# Mutating a minibinder against a winged helix-turn-helix regulator

Our target is a winged helix-turn-helix transcriptional regulator from Thiotrichales.

Target sequence: MATKTDNSQIGLDTIDRKLLRELQRNSKITNAELAKLVNLSPTPCLERVKRLQEQGYIERYTAILNPDKLGYNLLAFIEITLDRTNRNVFDEFAVFVKQIDAIQECHMIAGGFDYLVKARFKTMKEYRQFLGTTFGNHPAILSTKTYVVMESVKENSPLAIVK

Starting binder: RRLVAEMSFDRRRRALSVGGRRFAVRDGELTYYDLGGRLRTKVLAAPPRDSDEALRAILARAAPAFDEFERVFRRFLAERRAR

This is the structural model for those sequences.
């Protein structure tokens, strides 16, 4: 077994890493253009991209939408504290949040509360409905604290892939 | 920029805060500060049986406070876009 420090030991070589960087910049790039950027012919380039996806380095392709242009002007981060008297409450809460379209992210936090939720709404009326009928009525939720975002300075930045 | 308000909900205390304005239900009474800063108490016609009913009663009374928060937020957004 080799003890070398080359990049093949972590499952990615230099070409793979450049492919990932270029695809994060523009995943609609043609295979011909991508191959040219990494100095490969189209067939081996395509095979590498397929392998990166099959191996799970590329999770999926998606579009990043502009929320403000679509009327989703209200971005909120919500701290959630759960009632810990039921040992299944965390698993049940995780299933519950996955069904809520307004919630974009939900993360278990090591700290003074249990989950940090990122959610988007068009209006405060939608937030009120979310709080009163969809989310705030969930019996495991003891308390919430909501921070409305006044300005997003940096969001959806690509992963920094080492050369 | 000044955060106009945090918003919070506490099930055990049967309380909600929006825009610095606290709403709470205790013993069939809803207590809150109105938009002018005056303390108000309203006896609920149907006292809440549980904390979920208390939250619904609070949200019904809190609508003007949520509307005021949104007006301030929208003004802030409009001022930033004009720059």
């Amino acid at each position: 077994m080799a003890t070398k420090t080359d990049n093949s030991q972590i499952g990615l070589d230099t070409i793979d890493r450049k492919l990932l960087r270029e695809l994060q910049r523009n995943s609609k790039i043609t295979n011909a253009e991508l191959a040219k950027l990494v100095n490969l012919s189209p067939t081996p380039c395509l095979e590498r991209v397929k392998r990166l996806q099959e191996q799970g380095y590329i999770e999926r392709y998606t579009a990043i939408l502009n929320p403000d242009k679509l009327g989703y002007n209200l971005l909120a981060f919500i701290e959630i504290t759960l009632d810990r008297t039921n040992r299944n409450v965390f698993d049940e809460f995780a299933v519950f949040v996955k069904q809520i379209d307004a919630i974009q992210e939900c993360h278990m936090i090591a700290g003074g509360f249990d989950y940090l939720v990122k959610a988007r709404f068009k209006t405060m009326k939608e937030y009120r409905q979310f709080l009163g009928t969809t989310f705030g009525n969930h019996p495991a939720i003891l308390s919430t604290k909501t921070y409305v975002v006044m300005e997003s300075v940096k969001e959806n930045s690509p992963l920094a892939i080492v050369k | 920029r000044r955060l106009v308000a945090e918003m919070s909900f506490d099930r055990r205390r049967r309380a909600l805060s929006v825009g610095g304005r606290r709403f709470a239900v205790r013993d069939g009474e809803l207590t809150y500060y109105d938009l002018g800063g005056r303390l108000r108490t309203k006896v609920l016609a149907a006292p809440p049986r549980d904390s979920d009913e208390a939250l619904r009663a609070i949200l019904a009374r809190a609508a003007p406070a949520f509307d005021e928060f949104e007006r301030v937020f929208r003004r802030f957004l409009a001022e930033r876009r004009a720059r």

Every structure and binding effect we discuss is computed, and none is measured.

## D10E + A45V + R74D

We begin with D10E + A45V + R74D, which is predicted to weaken binding severely, leaving no reliable model of the complex. In the starting binder, R74 reaches from the helix to hydrogen-bond with target N73 and the backbone of K122. Binder D10 only grazes the target, and A45 has no consistent contact. A short, negative aspartate probably cannot replace the arginine, though we cannot separate the three mutations. The starting design remains the current lead.

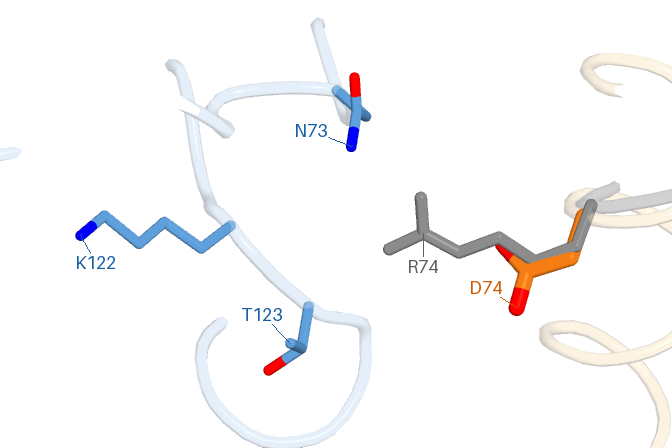
R74D, with the old side chain in gray, the new one in orange, and target N73, K122 and T123 in blue. These views use one predicted model apiece and draw its polar contacts as dashes; the text follows the consensus of the predictions, so the two can differ.

## R11F + L55M + R56K

Next comes R11F + L55M + R56K, which is expected to hurt. Binder loop residue R11 hydrogen-bonds to the backbone of target H138 and I141. Phenylalanine rests against target G136, I141 and L142 and keeps the main-chain bond to L142, but its ring cannot donate those other bonds. That loss is the likeliest cause, since binder positions 55 and 56 hardly engage the target here. We drop all three mutations.

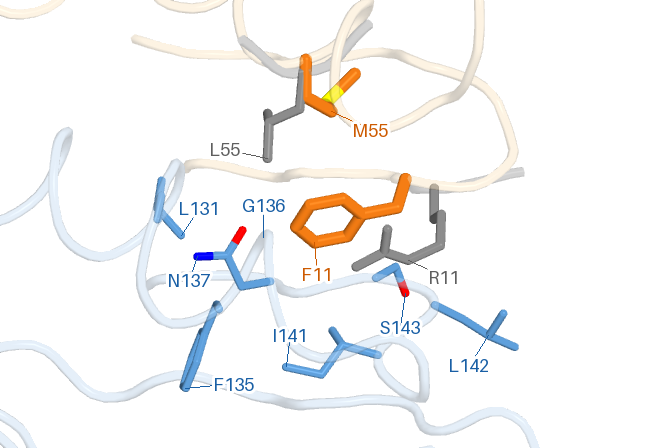
R11F and L55M, with target residues including L131, G136, I141 and L142.

## M7F

M7F, in the binder's first strand, is predicted to strengthen binding. Methionine lies against target M124, Y127 and T146, with a backbone bond to T146. Phenylalanine preserves all of this and also reaches target V148, as does binder A5 now. The larger ring plausibly fills this mostly hydrophobic patch more completely. This design becomes the current lead.

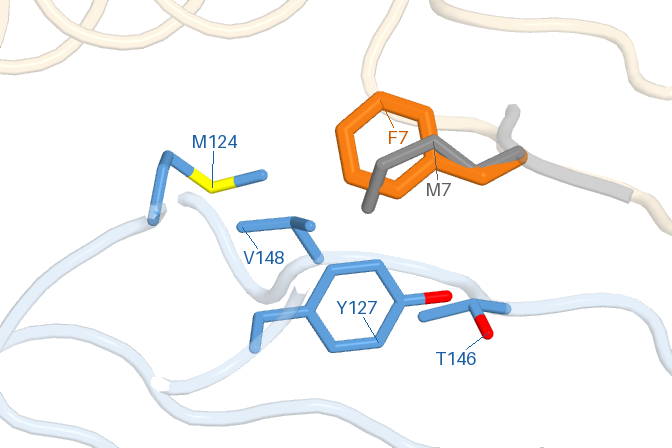
M7F among target M124, Y127, T146 and V148.

## F9W

Further along the strand, F9W is predicted to be harmless, with no benefit either. The backbone bond to target T144 persists, while the contact with F135 fades. Elsewhere, binder L55 gains a contact with target G136, for example, and binder F7 loses its packing against T146. Such changes may simply cancel, and we keep F9.

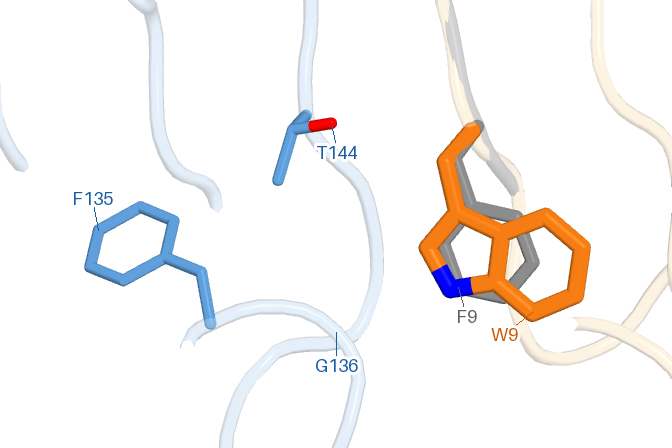
F9W beside target F135, G136 and T144.

## D52N

On the binder's helix, D52N is expected to help. Aspartate only skims target F135 and G136, and asparagine only skims G136, so the contacts do not explain the gain. Perhaps a neutral amide is easier than a charge to shield from water at the interface's edge. We carry N52 forward alongside F7.

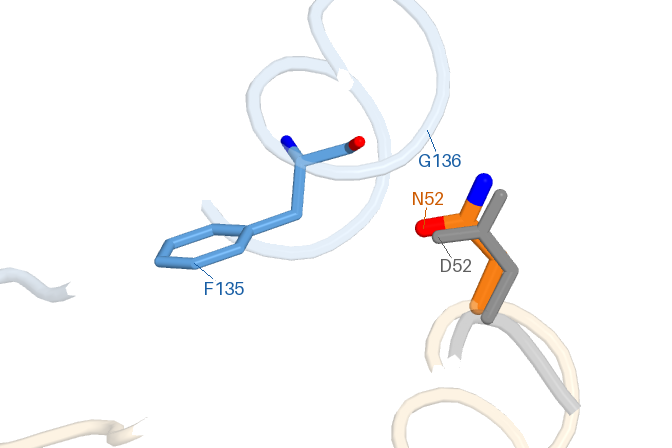
D52N near target F135 and G136.

## F9W with N52 in place

Now we see F9W on the updated lead, and predicted binding is again essentially unchanged. Either aromatic residue holds the backbone bond to target T144, and the bigger ring adds no firm contact. The current lead stays.

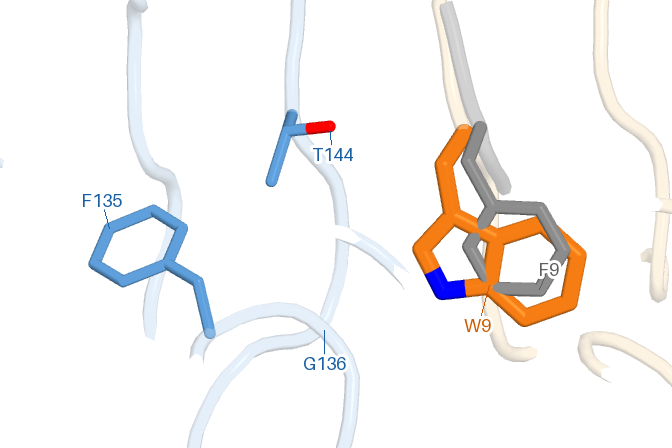
F9W with target F135, G136 and T144.

## G19D + L77R

The pair G19D + L77R is predicted to be neutral. Binder loop position 19 has no lasting target contact either way. On the helix, L77 only brushes target N73 and M150, whereas arginine forms a salt bridge with D68 and a hydrogen bond to the N73 backbone. However, binder A5, F7 and R80 lose packing against target V148, T146 and E151, respectively, which may offset the new bonds. Neither mutation is kept.

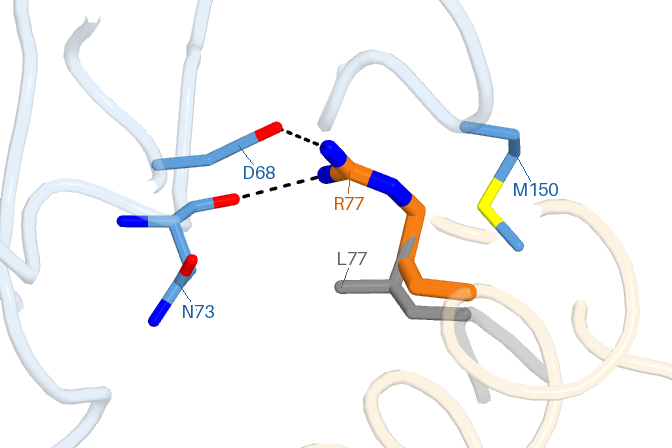
L77R near target D68, N73 and M150.

## A5I

Just before the binder's first strand, A5I is predicted to be harmful. Alanine nestles against target V148 and shares a backbone hydrogen bond with it. Isoleucine keeps the bond but leans on target M150 instead, suggesting that a bulky, branched side chain fits poorly beside V148. We retain A5.

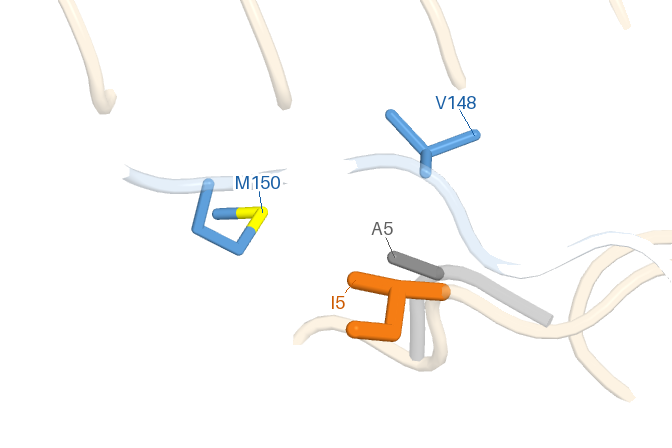
A5I beside target V148 and M150.

## L59D + E70I

Two helix mutations, L59D + E70I, are expected to hurt badly, and the binder can no longer be placed with confidence. Binder E70 normally lies against target T123 and M124 and accepts a hydrogen bond from the M124 backbone, which isoleucine's side chain cannot do. Binder L59 lightly touches target R128, L131 and G132, so aspartate could bring a charge up against a hydrophobic leucine. Either mutation, or both, could be responsible, and we discard the pair.

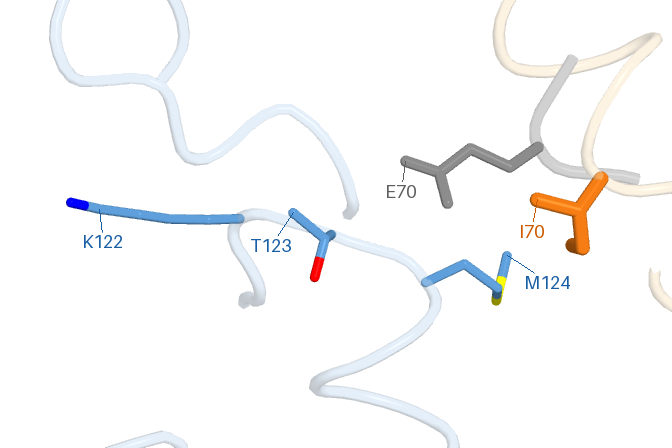
E70I with target K122, T123 and M124.

## F9K + N52Q

With F9K + N52Q, binding is predicted to weaken sharply. The binder's strand slips along the target by two residues: its position 9 pairs with target L142 instead of T144, its F7 with T144, and its A5 with T146 instead of V148. The lysine bonds to the backbone of target G136 and H138, while binder position 52 trades a faint contact with G136 for one with N137. An aromatic residue at position 9 may help hold the strands in register, although N52Q could contribute too. The current lead stands.

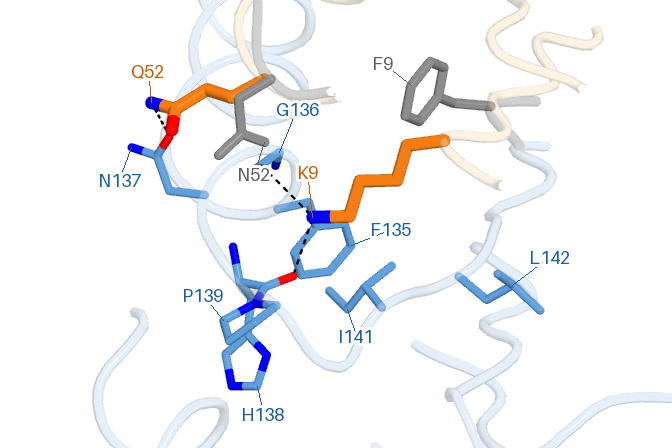
F9K and N52Q, with the old binder laid onto the new pose, near target residues including G136, N137, H138 and L142.

## R81K

Near the end of the binder's helix, R81K is expected to make little difference. Arginine only grazes target N73, and lysine makes no stable contact. Neighboring binder R80 loses its salt bridge with target E151, apparently at little cost. We stay with R81.

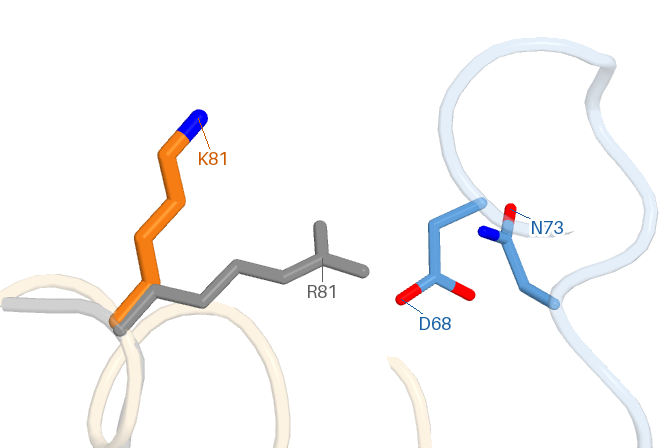
R81K near target D68 and N73.

## F7M

The reversal F7M is predicted to weaken binding. Methionine still meets target M124, Y127 and T146 but gives up V148, and binder S8 loses its contact with target K145. Both directions of this swap therefore support the idea that the ring fills the site better. F7 stays.

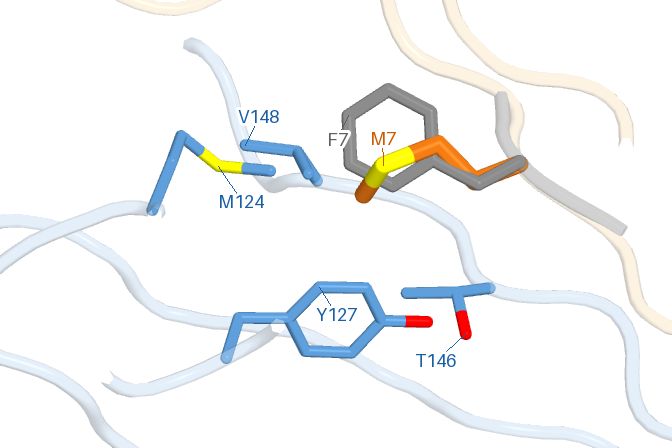
F7M among target M124, Y127, T146 and V148.

## A5I + F73R

The design carrying A5I + F73R is predicted to be very harmful. On the binder's helix, F73 covers a hydrophobic cluster of target L74, V148 and M150, of which arginine retains only M150. Binder I5 again loses side-chain contact with V148, and binder E70 loses its bond to the target M124 backbone. Since A5I alone does less predicted damage, a charge in this greasy patch probably adds to the harm. We keep neither mutation.

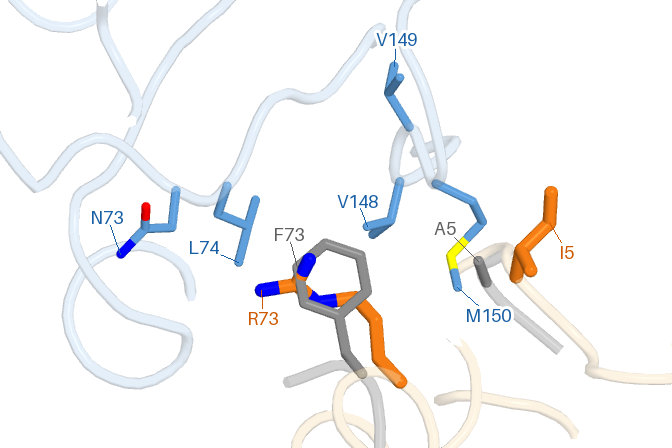
F73R and A5I, with target residues including L74, V148 and M150.

## A5G + F9W + L77R

Now take A5G + F9W + L77R, which is predicted to be helpful. Binder G5 gives up alanine's packing but keeps the backbone bond to target V148, and W9 keeps the one to T144. Binder R77 again replaces leucine's glancing contacts with bonds to target D68 and N73. Meanwhile, binder L55 settles against target L131, and binder F73 against N73.

It is tempting to credit glycine, because the other two mutations appear in neutral designs. But we never see A5G alone, and the three may cooperate. All of them enter the current lead.

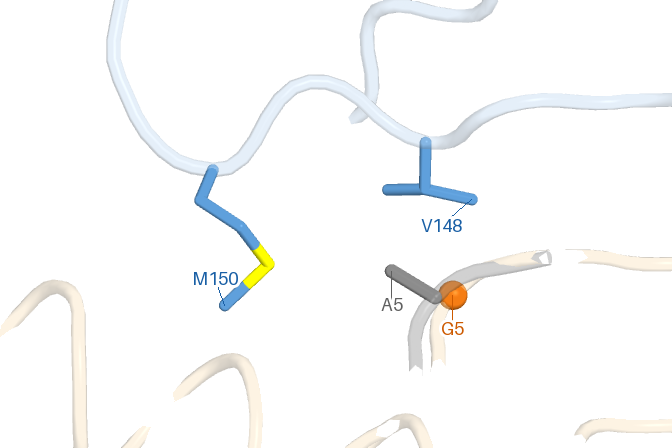
A5G beside target V148 and M150.

## R14N + R56L

R14N + R56L is predicted to strengthen binding. Position 14, in the binder's second strand, has no persistent target contact before or after. On the helix, R56 only skims target G132 and N137, whereas leucine sits against G132. Binder W9 now also engages target L131, F135 and I141. Leucine may help this hydrophobic region close up, though we cannot exclude a role for N14. Both mutations are kept.

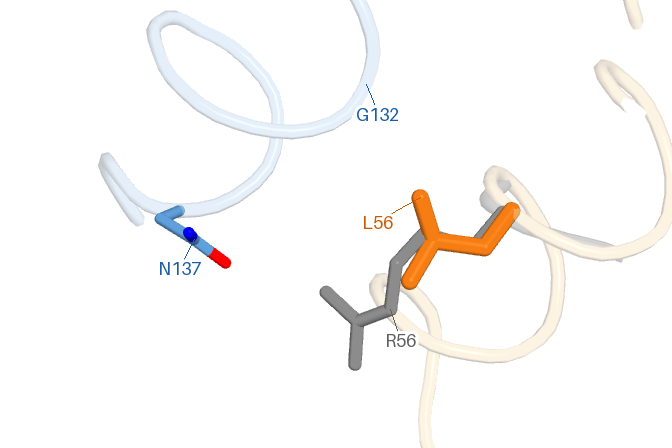
R56L near target G132 and N137.

## M7F + D52N + A5G + F9W + L77R + R14N + R56L

These mutations together give our best design, which is predicted to bind far better than the start and has a confidently modelled interface.

Final binder: RRLVGEFSWDRRRNALSVGGRRFAVRDGELTYYDLGGRLRTKVLAAPPRDSNEALLAILARAAPAFDEFERVFRRFRAERRAR

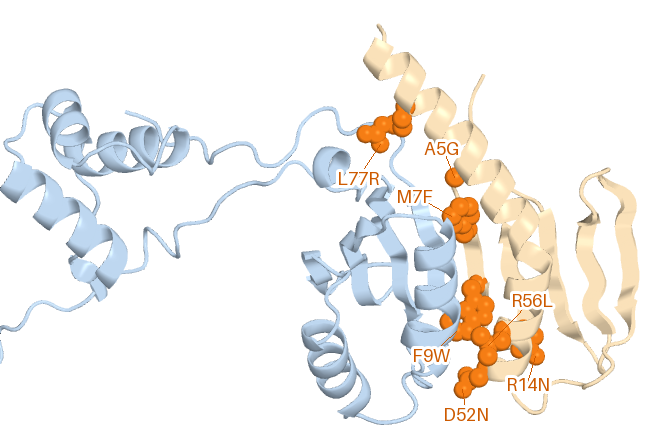
The whole final complex, with the target in pale blue, the binder in pale orange, and side chains that differ from the start as orange spheres.

So what does this target want? The predictions favor a binder whose backbone at positions 5, 7, 9 and 11 pairs with target V148, T146, T144 and L142. Along that stretch, they favor a small residue at 5, phenylalanine at 7, an aromatic ring at 9, and arginine at 11 to bond with the backbone around target H138. Binder E6 adds a salt bridge to target K145.

On the binder's helix, the favored design sets leucines 55, 56 and 59 against the target helix around L131 and G132. Its phenylalanines 66, 69, 73 and 76 cover the surface formed by target M124, Y127, L74, V148 and M150. Polar binder residues line the edges: neutral asparagine at 52, E70 for the target M124 backbone, and arginines 74 and 77 for target N73, K122 and D68.

The predictions argue against isoleucine at binder position 5 and methionine at 7. With less certainty, because those mutations come in groups, they also argue against putting charges at 9, 59 or 73, and against removing the hydrogen-bonding side chains of R11, E70 and R74.